The DUF1579 domain-containing protein from Pseudorhodoplanes sinuspersici poses a mixed chemical problem. The site is rich in methionine and proline, which offer nonpolar surface, but much of it lies in loops, with exposed backbone groups and a few acidic side chains. A binder has to cover this surface while paying for the water it strips from the polar atoms.

Target sequence: MMAKPQQEHEWLQQLVGEWDFEGECMMGPDQPPMKNTGTCTTRSLGGLWFLSEGSGEMPGGGMMNSIITLGYDPQKQRYVGSFIASMMTHMWLYEGTLDASGKVLTLDTEGPSMSGDGTMTTYQDIVTIESKDHWVLSSQAKGPDGQWMKFMTAHYRRKK

Starting minibinder, 91 residues: SKRRKLRLLRRMRREVRRKLRFARENGEPPERIAFYAPADRFADRMIAALEALPDDASDRDARRALRRVRNDMLYNPGNFGLIALFRPVFD

Predicted structure:
Amino acid sequence: MMAKPQQEHEWLQQLVGEWDFEGECMMGPDQPPMKNTGTCTTRSLGGLWFLSEGSGEMPGGGMMNSIITLGYDPQKQRYVGSFIASMMTHMWLYEGTLDASGKVLTLDTEGPSMSGDGTMTTYQDIVTIESKDHWVLSSQAKGPDGQWMKFMTAHYRRKK
Amino acid sequence: SKRRKLRLLRRMRREVRRKLRFARENGEPPERIAFYAPADRFADRMIAALEALPDDASDRDARRALRRVRNDMLYNPGNFGLIALFRPVFD
């Protein structure tokens, strides 16, 4: 007996496909944002999970490979997932919610503070659906004053 | 060389501290402090790592010591700007 996909699992399936991305990463207050590009291939796993394999240039050169998994846990009533990358050793674990419009998925996660003092802080990766062929990923970190500071935005457009 | 890297790092730390103090004294936007405070901390760590090496340490030993601090920066993707700031030291 297999679990059947529900609306939240089906929502994730709209992201399945081949995508190009163009992003900007904040490089600090006295440098302009650095642009980067790449691609990702995404697929469904049994209609319950979304898997993404990405490849792109890092700010400052070199290539980064990434794996993102996303699903929905009905017992938690939360979207769930993970993010790993070829040059980072921290596994980012997601829990999130989709807004009432059905267009904005906010993924909460925790990781080491950018301060480097060994403390953990809260981050968000936000997926915003612009159209069937265009979505935006933005990333933000909670600063010591409790305000969110965005440090990355990437536009994903479906390959044609 | 160890000596060249220390001189460069100490100069960079002075600039970071100057910018950090100015931002705190003049009420600049919090993102400036959020960038330069960790920059000061990582500069301190790199200087300490080099100072812990023997005076006759090789260039290879100096690069290895700094690589450990660099890897700790990369533990967080939000620190790519810090990596860029200190890039001349890692060369």

All structures and outcomes here are computed predictions, and real binding may differ.

Initially, helices 1 and 2 of the binder meet the target loop around Pro29 and Asp30, and helix 2 also runs along target residues Met114 to Asp117. The end of helix 3, the following loop and the start of helix 4 lie against the target's Met87 to Trp92 region and its neighbours. Each mutant is made from the working design, the best binder so far, and compared with it.

## Mutant 1: positions 30, 77, 79 and 81

Pro30 to Arg, Pro77 to Trp, Asn79 to Ile and Gly81 to Asp together rank far worse. In the binder's loop, Pro77 rests on target Met88 and Trp92, and Asn79 hydrogen bonds to the backbone of target Met114, while positions 30 and 81 only graze the site. Crowding or a lost hydrogen bond could be responsible, but the mutant cannot be placed reliably, and no single substitution can be blamed.

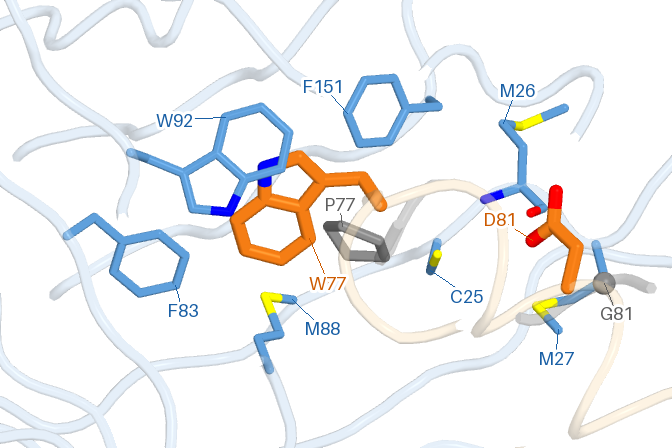
Pro77 to Trp and Gly81 to Asp near target Met26, Met27, Met88 and Trp92, with old side chains gray, new ones orange and target residues blue. Here and below, any dashes link polar atoms that lie close in one sampled model; the discussion ignores those that don't recur across predictions.

## Mutant 2: position 36

Tyr36 to Leu, in helix 2, is expected to reduce affinity. The tyrosine lies against target Pro29 and hydrogen bonds to target Asp30. No dependable complex emerges for the mutant, but leucine has neither ring nor hydroxyl, so it probably serves both partners less well.

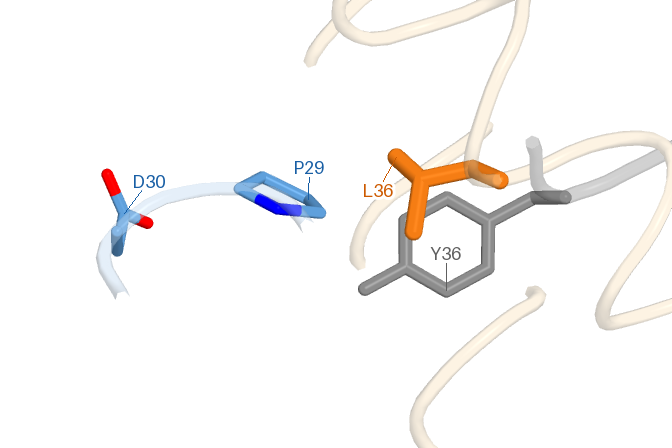
Tyr36 to Leu beside target Pro29 and Asp30.

## Mutant 3: position 35

With Phe35 to Leu, the design is predicted to bind more weakly. This helix 2 phenylalanine covers target Gly28 and Pro29. Where leucine would sit is uncertain, though a flat ring plausibly fits a shallow glycine and proline surface better than a branched chain does.

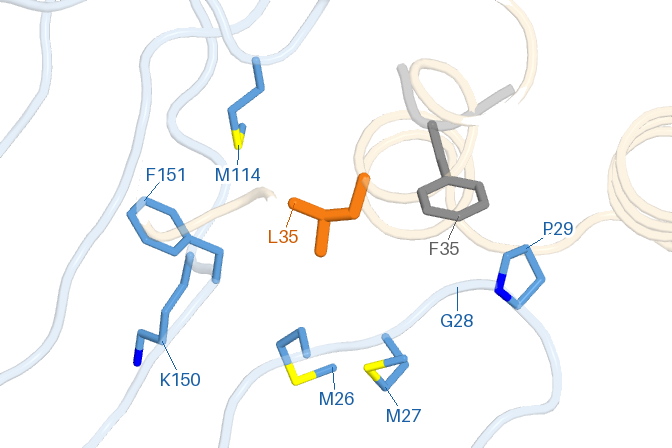
Phe35 to Leu near target Met27, Gly28 and Pro29.

## Mutant 4: position 80

Phe80 to Pro leaves predicted affinity about the same and is not kept. At the start of helix 4, where proline is generally tolerated, the new residue still touches target Pro59 and trades target Met87 for Cys25 and Met27. Binder Pro77 meanwhile leaves target Met88 for Tyr123 and Phe151. The gains and losses appear to balance.

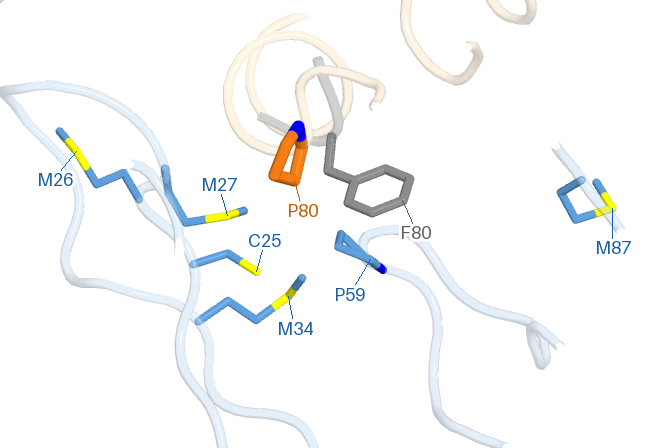
Phe80 to Pro among target Cys25, Met27, Pro59 and Met87.

## Mutant 5: position 38

Predicted affinity decreases with Pro38 to Ala. The proline sits in helix 2 against target Met114 and Ser115, and the mutant has no clear docking arrangement. Alanine may give up some of that contact while offering no polar side chain in exchange.

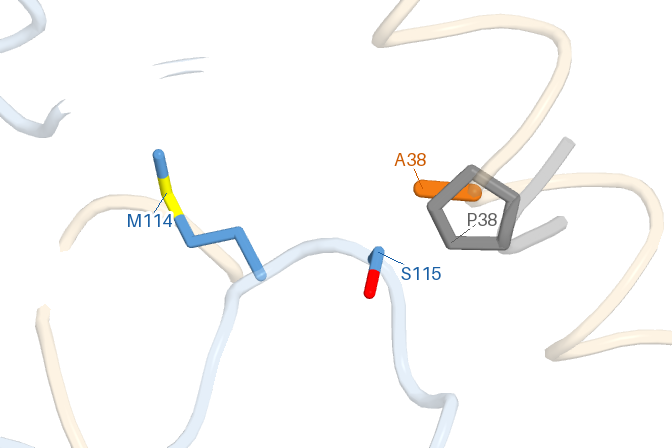
Pro38 to Ala beside target Met114 and Ser115.

## Mutant 6: position 42

Phe42 to Leu is expected to give a weaker binder. The ring reaches from helix 2 to target Gly116, whereas leucine makes no lasting contact, and binder Tyr75 also loses touch with target Thr89. Glycine leaves its backbone open to a broad ring, and leucine is probably too short to take advantage.

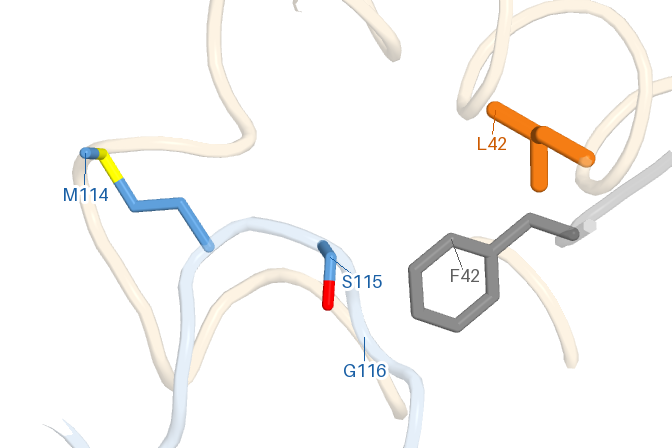
Phe42 to Leu near target Met114, Ser115 and Gly116.

## Mutant 7: position 38 again

Pro38 to Asp ranks worse. The mutant's placement is unresolved, but the position faces target Met114 and Ser115, where a carboxylate would likely shed water with no positive target partner to compensate.

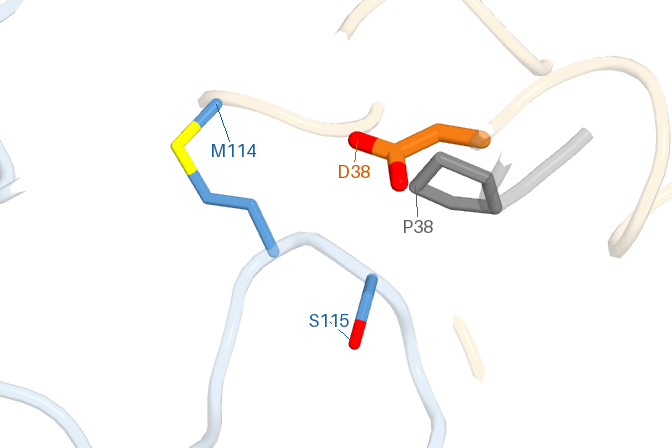
Pro38 to Asp beside target Met114 and Ser115.

## Mutant 8: position 19

The Lys19 to Leu mutant is predicted to bind more weakly, so the starting sequence remains the working design. Lys19, on helix 1, forms a salt bridge with target Asp30. Leucine cannot, which is the likely cost, although there is no trustworthy mutant complex to inspect.

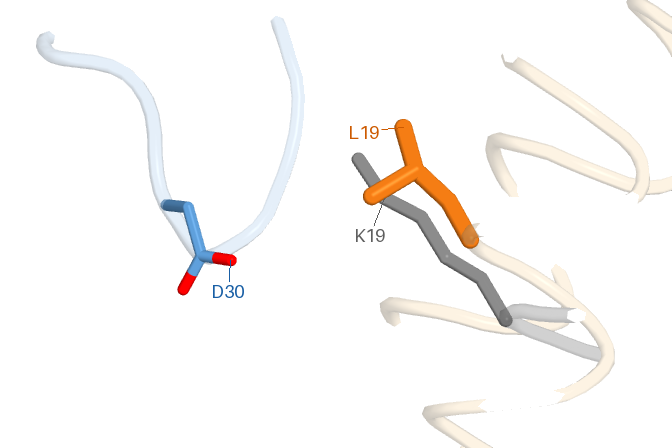
Lys19 to Leu opposite target Asp30.

## Mutant 9: position 75

Tyr75 to Asn is expected to enhance affinity and enters the working design. At the end of helix 3, tyrosine leans on target Thr89, His90 and Pro112. Asparagine stays against the first two and hydrogen bonds to both backbones and to the threonine side chain. Binder Arg45 also gains a bond to the backbone of target Gly116. A compact amide seems to satisfy polar groups that the ring only covers.

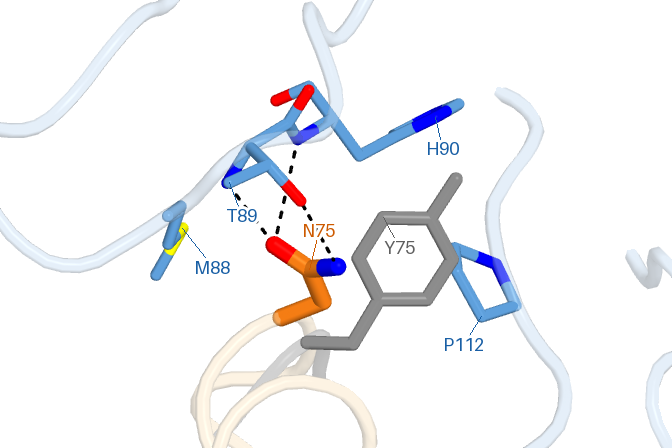
Tyr75 to Asn near target Thr89, His90 and Pro112.

## Mutant 10: position 71

Predicted affinity increases with Asn71 to Gln, which is carried forward. This helix 3 asparagine has no stable partner on the target. Glutamine, probably because it is one methylene longer, hydrogen bonds to the backbone of target Met87 and touches target Thr89.

Elsewhere, binder Pro30, Glu31 and Phe35 pick up target Pro144, Met149 and Met27, respectively. Binder Asn75 loses its bond to target His90, and binder Phe80 leaves target Met87.

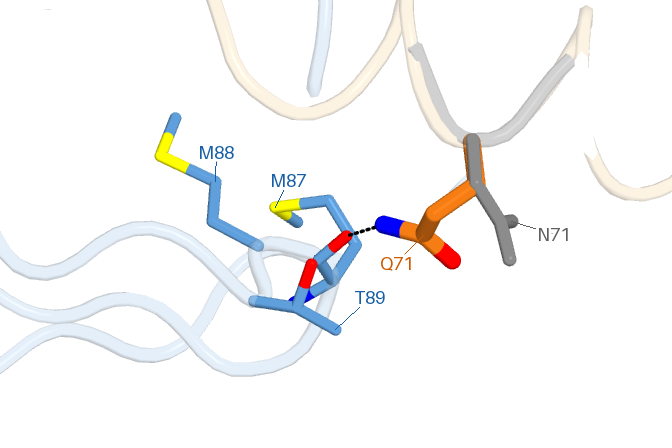
Asn71 to Gln beside target Met87, Met88 and Thr89.

## Mutant 11: positions 19, 33, 41 and 76

Combining Lys19 to Glu, Ile33 to Gly, Arg41 to Phe and Asn76 to Tyr is expected to give a much weaker binder. Glu19 puts a negative charge beside target Asp30, which also loses its hydrogen bond from binder Tyr36. Gly33 gives up contact with target Pro144, and Phe41 cannot keep arginine's bond to the target Ser115 backbone. In the loop, Tyr76 rests on target Ser113 and Met114, forfeiting bonds to target Pro112 and Tyr123. These losses plausibly outweigh new nonpolar contacts from binder Pro77 and Phe80, but their separate costs are unknown.

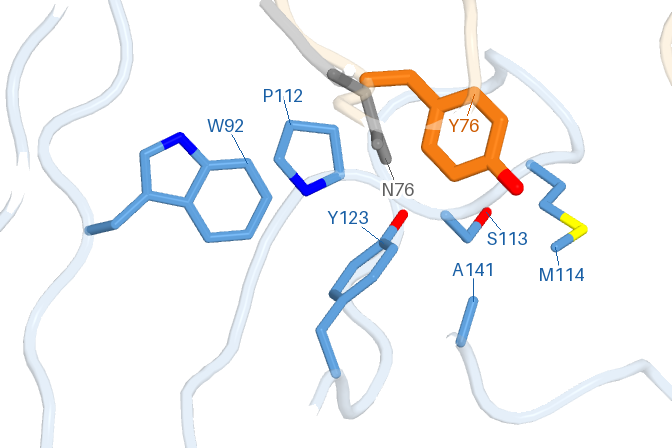
Asn76 to Tyr among target Trp92, Pro112, Ser113, Met114 and Tyr123.

## Mutant 12: positions 35, 41, 45 and 75

With Phe35 to Tyr, Arg41 to Met, Arg45 to Met and Asn75 to Asp, predicted affinity decreases sharply. In the working design, the arginines bond to the backbone of target Ser115 and Gly116, and Asn75 bonds to target Thr89. Methionine and charged aspartate side chains cannot donate hydrogen bonds. That is a possible explanation, though the mutant has no settled position on the target and the substitutions cannot be separated.

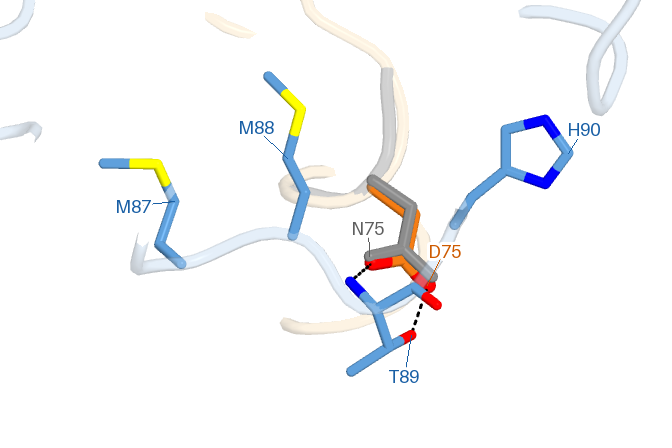
Asn75 to Asp near target Met88, Thr89 and His90.

## Mutant 13: positions 35, 38, 76 and 84

The mutant carrying Phe35 to Tyr, Pro38 to Ser, Asn76 to Ser and Ala84 to Val is predicted to bind more tightly, and all four substitutions are kept. Tyr35 still covers target Gly28 and Pro29 but leaves target Met27, which Val84 on helix 4 now contacts more fully than alanine does. Ser38 hydrogen bonds to the backbone of target Met114, using a hydroxyl that alanine and aspartate lack. Ser76 keeps the backbone bond to target Pro112 and exchanges the one to target Tyr123 for the Ser113 backbone.

Binder Pro77 gains target Phe151, while some helix 2 contacts with target Pro144 and Met149 disappear. Small donors may suit this stretch of backbone, but the credit belongs to the set.

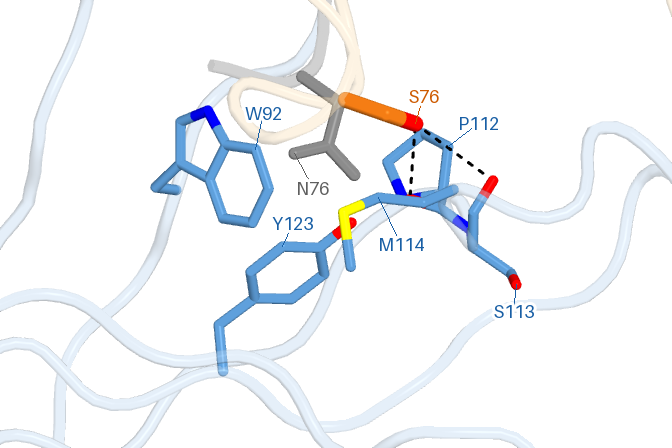
Asn76 to Ser among target Pro112, Ser113, Met114 and Tyr123.

## Mutant 14: positions 38, 42, 75 and 79

Ser38 to Ala, Phe42 to Lys, Asn75 to His and Asn79 to Lys are together expected to reduce affinity greatly. They replace the ring over target Gly116 and side chains that hydrogen bond to target Met114 and Thr89. No convincing complex is predicted, so it is only an inference that these close contacts fail.

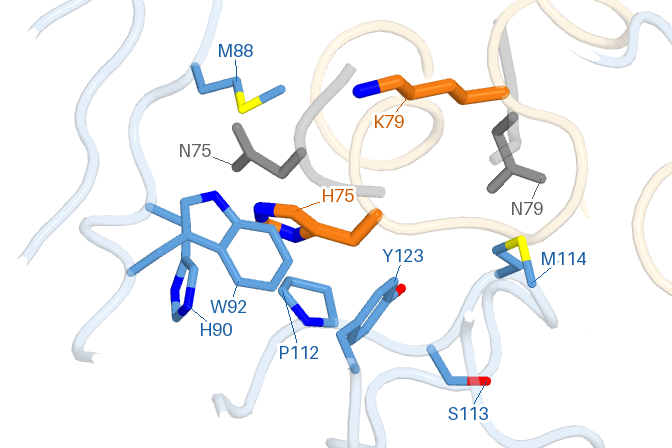
Asn75 to His and Asn79 to Lys, with the mutant laid onto the working design's pose, near target His90, Pro112 and Met114.

## Mutant 15: position 46

Met46 to Ala ranks about the same and is not adopted. Neither side chain at this helix 2 position consistently reaches the target, which may explain the indifference. Other contacts shift both ways: binder Arg41 gains one with target Ser115, for example, and binder Phe80 loses target Met58.

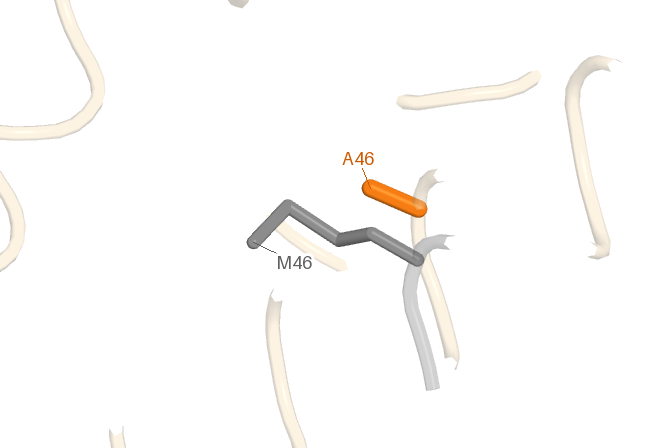
Met46 to Ala, with no target residue close enough to be drawn.

## Mutant 16: position 34

Predicted affinity is essentially unchanged by Ala34 to Leu, so alanine stays. From helix 2, alanine touches target Pro144, while leucine meets target Ser115 and Met149. The larger side chain apparently swaps one patch for another of similar value.

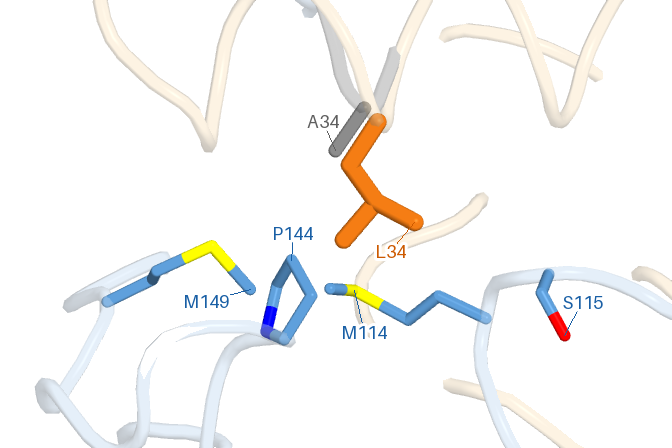
Ala34 to Leu near target Ser115, Pro144 and Met149.

## What this target wants

The best design overall is mutant 13, which ranks far better than the start and has a well-defined predicted interface. It carries Phe35 to Tyr, Pro38 to Ser, Asn71 to Gln, Tyr75 to Asn, Asn76 to Ser and Ala84 to Val.

Final sequence: SKRRKLRLLRRMRREVRRKLRFARENGEPPERIAYYASADRFADRMIAALEALPDDASDRDARRALRRVRQDMLNSPGNFGLIVLFRPVFD

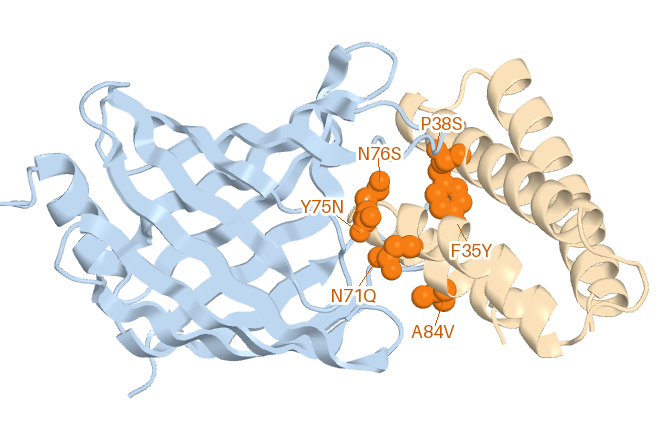
The whole final complex, with the target pale blue, the binder pale orange and side chains that differ from the start as orange spheres.

The predictions favor side chains that hydrogen bond to the target's exposed loop backbone. The clearest cases are the neutral amides of binder Gln71 and Asn75, facing target Met87 and Thr89, since each helps as a single substitution. Binder Ser38, Ser76, Asn79, Arg41 and Arg45 extend the pattern along target Pro112 to Gly116, although their support comes from contacts and combined substitutions.

They also favor aromatic rings at binder positions 35, 36 and 42, over target Gly28, Pro29 and Gly116, and a positive charge at binder position 19, which joins binder Arg32 and Tyr36 around target Asp30. Binder Pro77, Phe80 and Val84 cover nonpolar target surface, and positions 34, 46 and 80 tolerate the replacements tried.

The predictions argue against trading the rings at 35, 36 and 42 or the lysine at 19 for leucine, and against alanine or aspartate at 38. More tentatively, they discourage placing an acid beside target Asp30, removing the arginine donors, or putting bulky side chains in the binder's loop at 76, 77 and 79.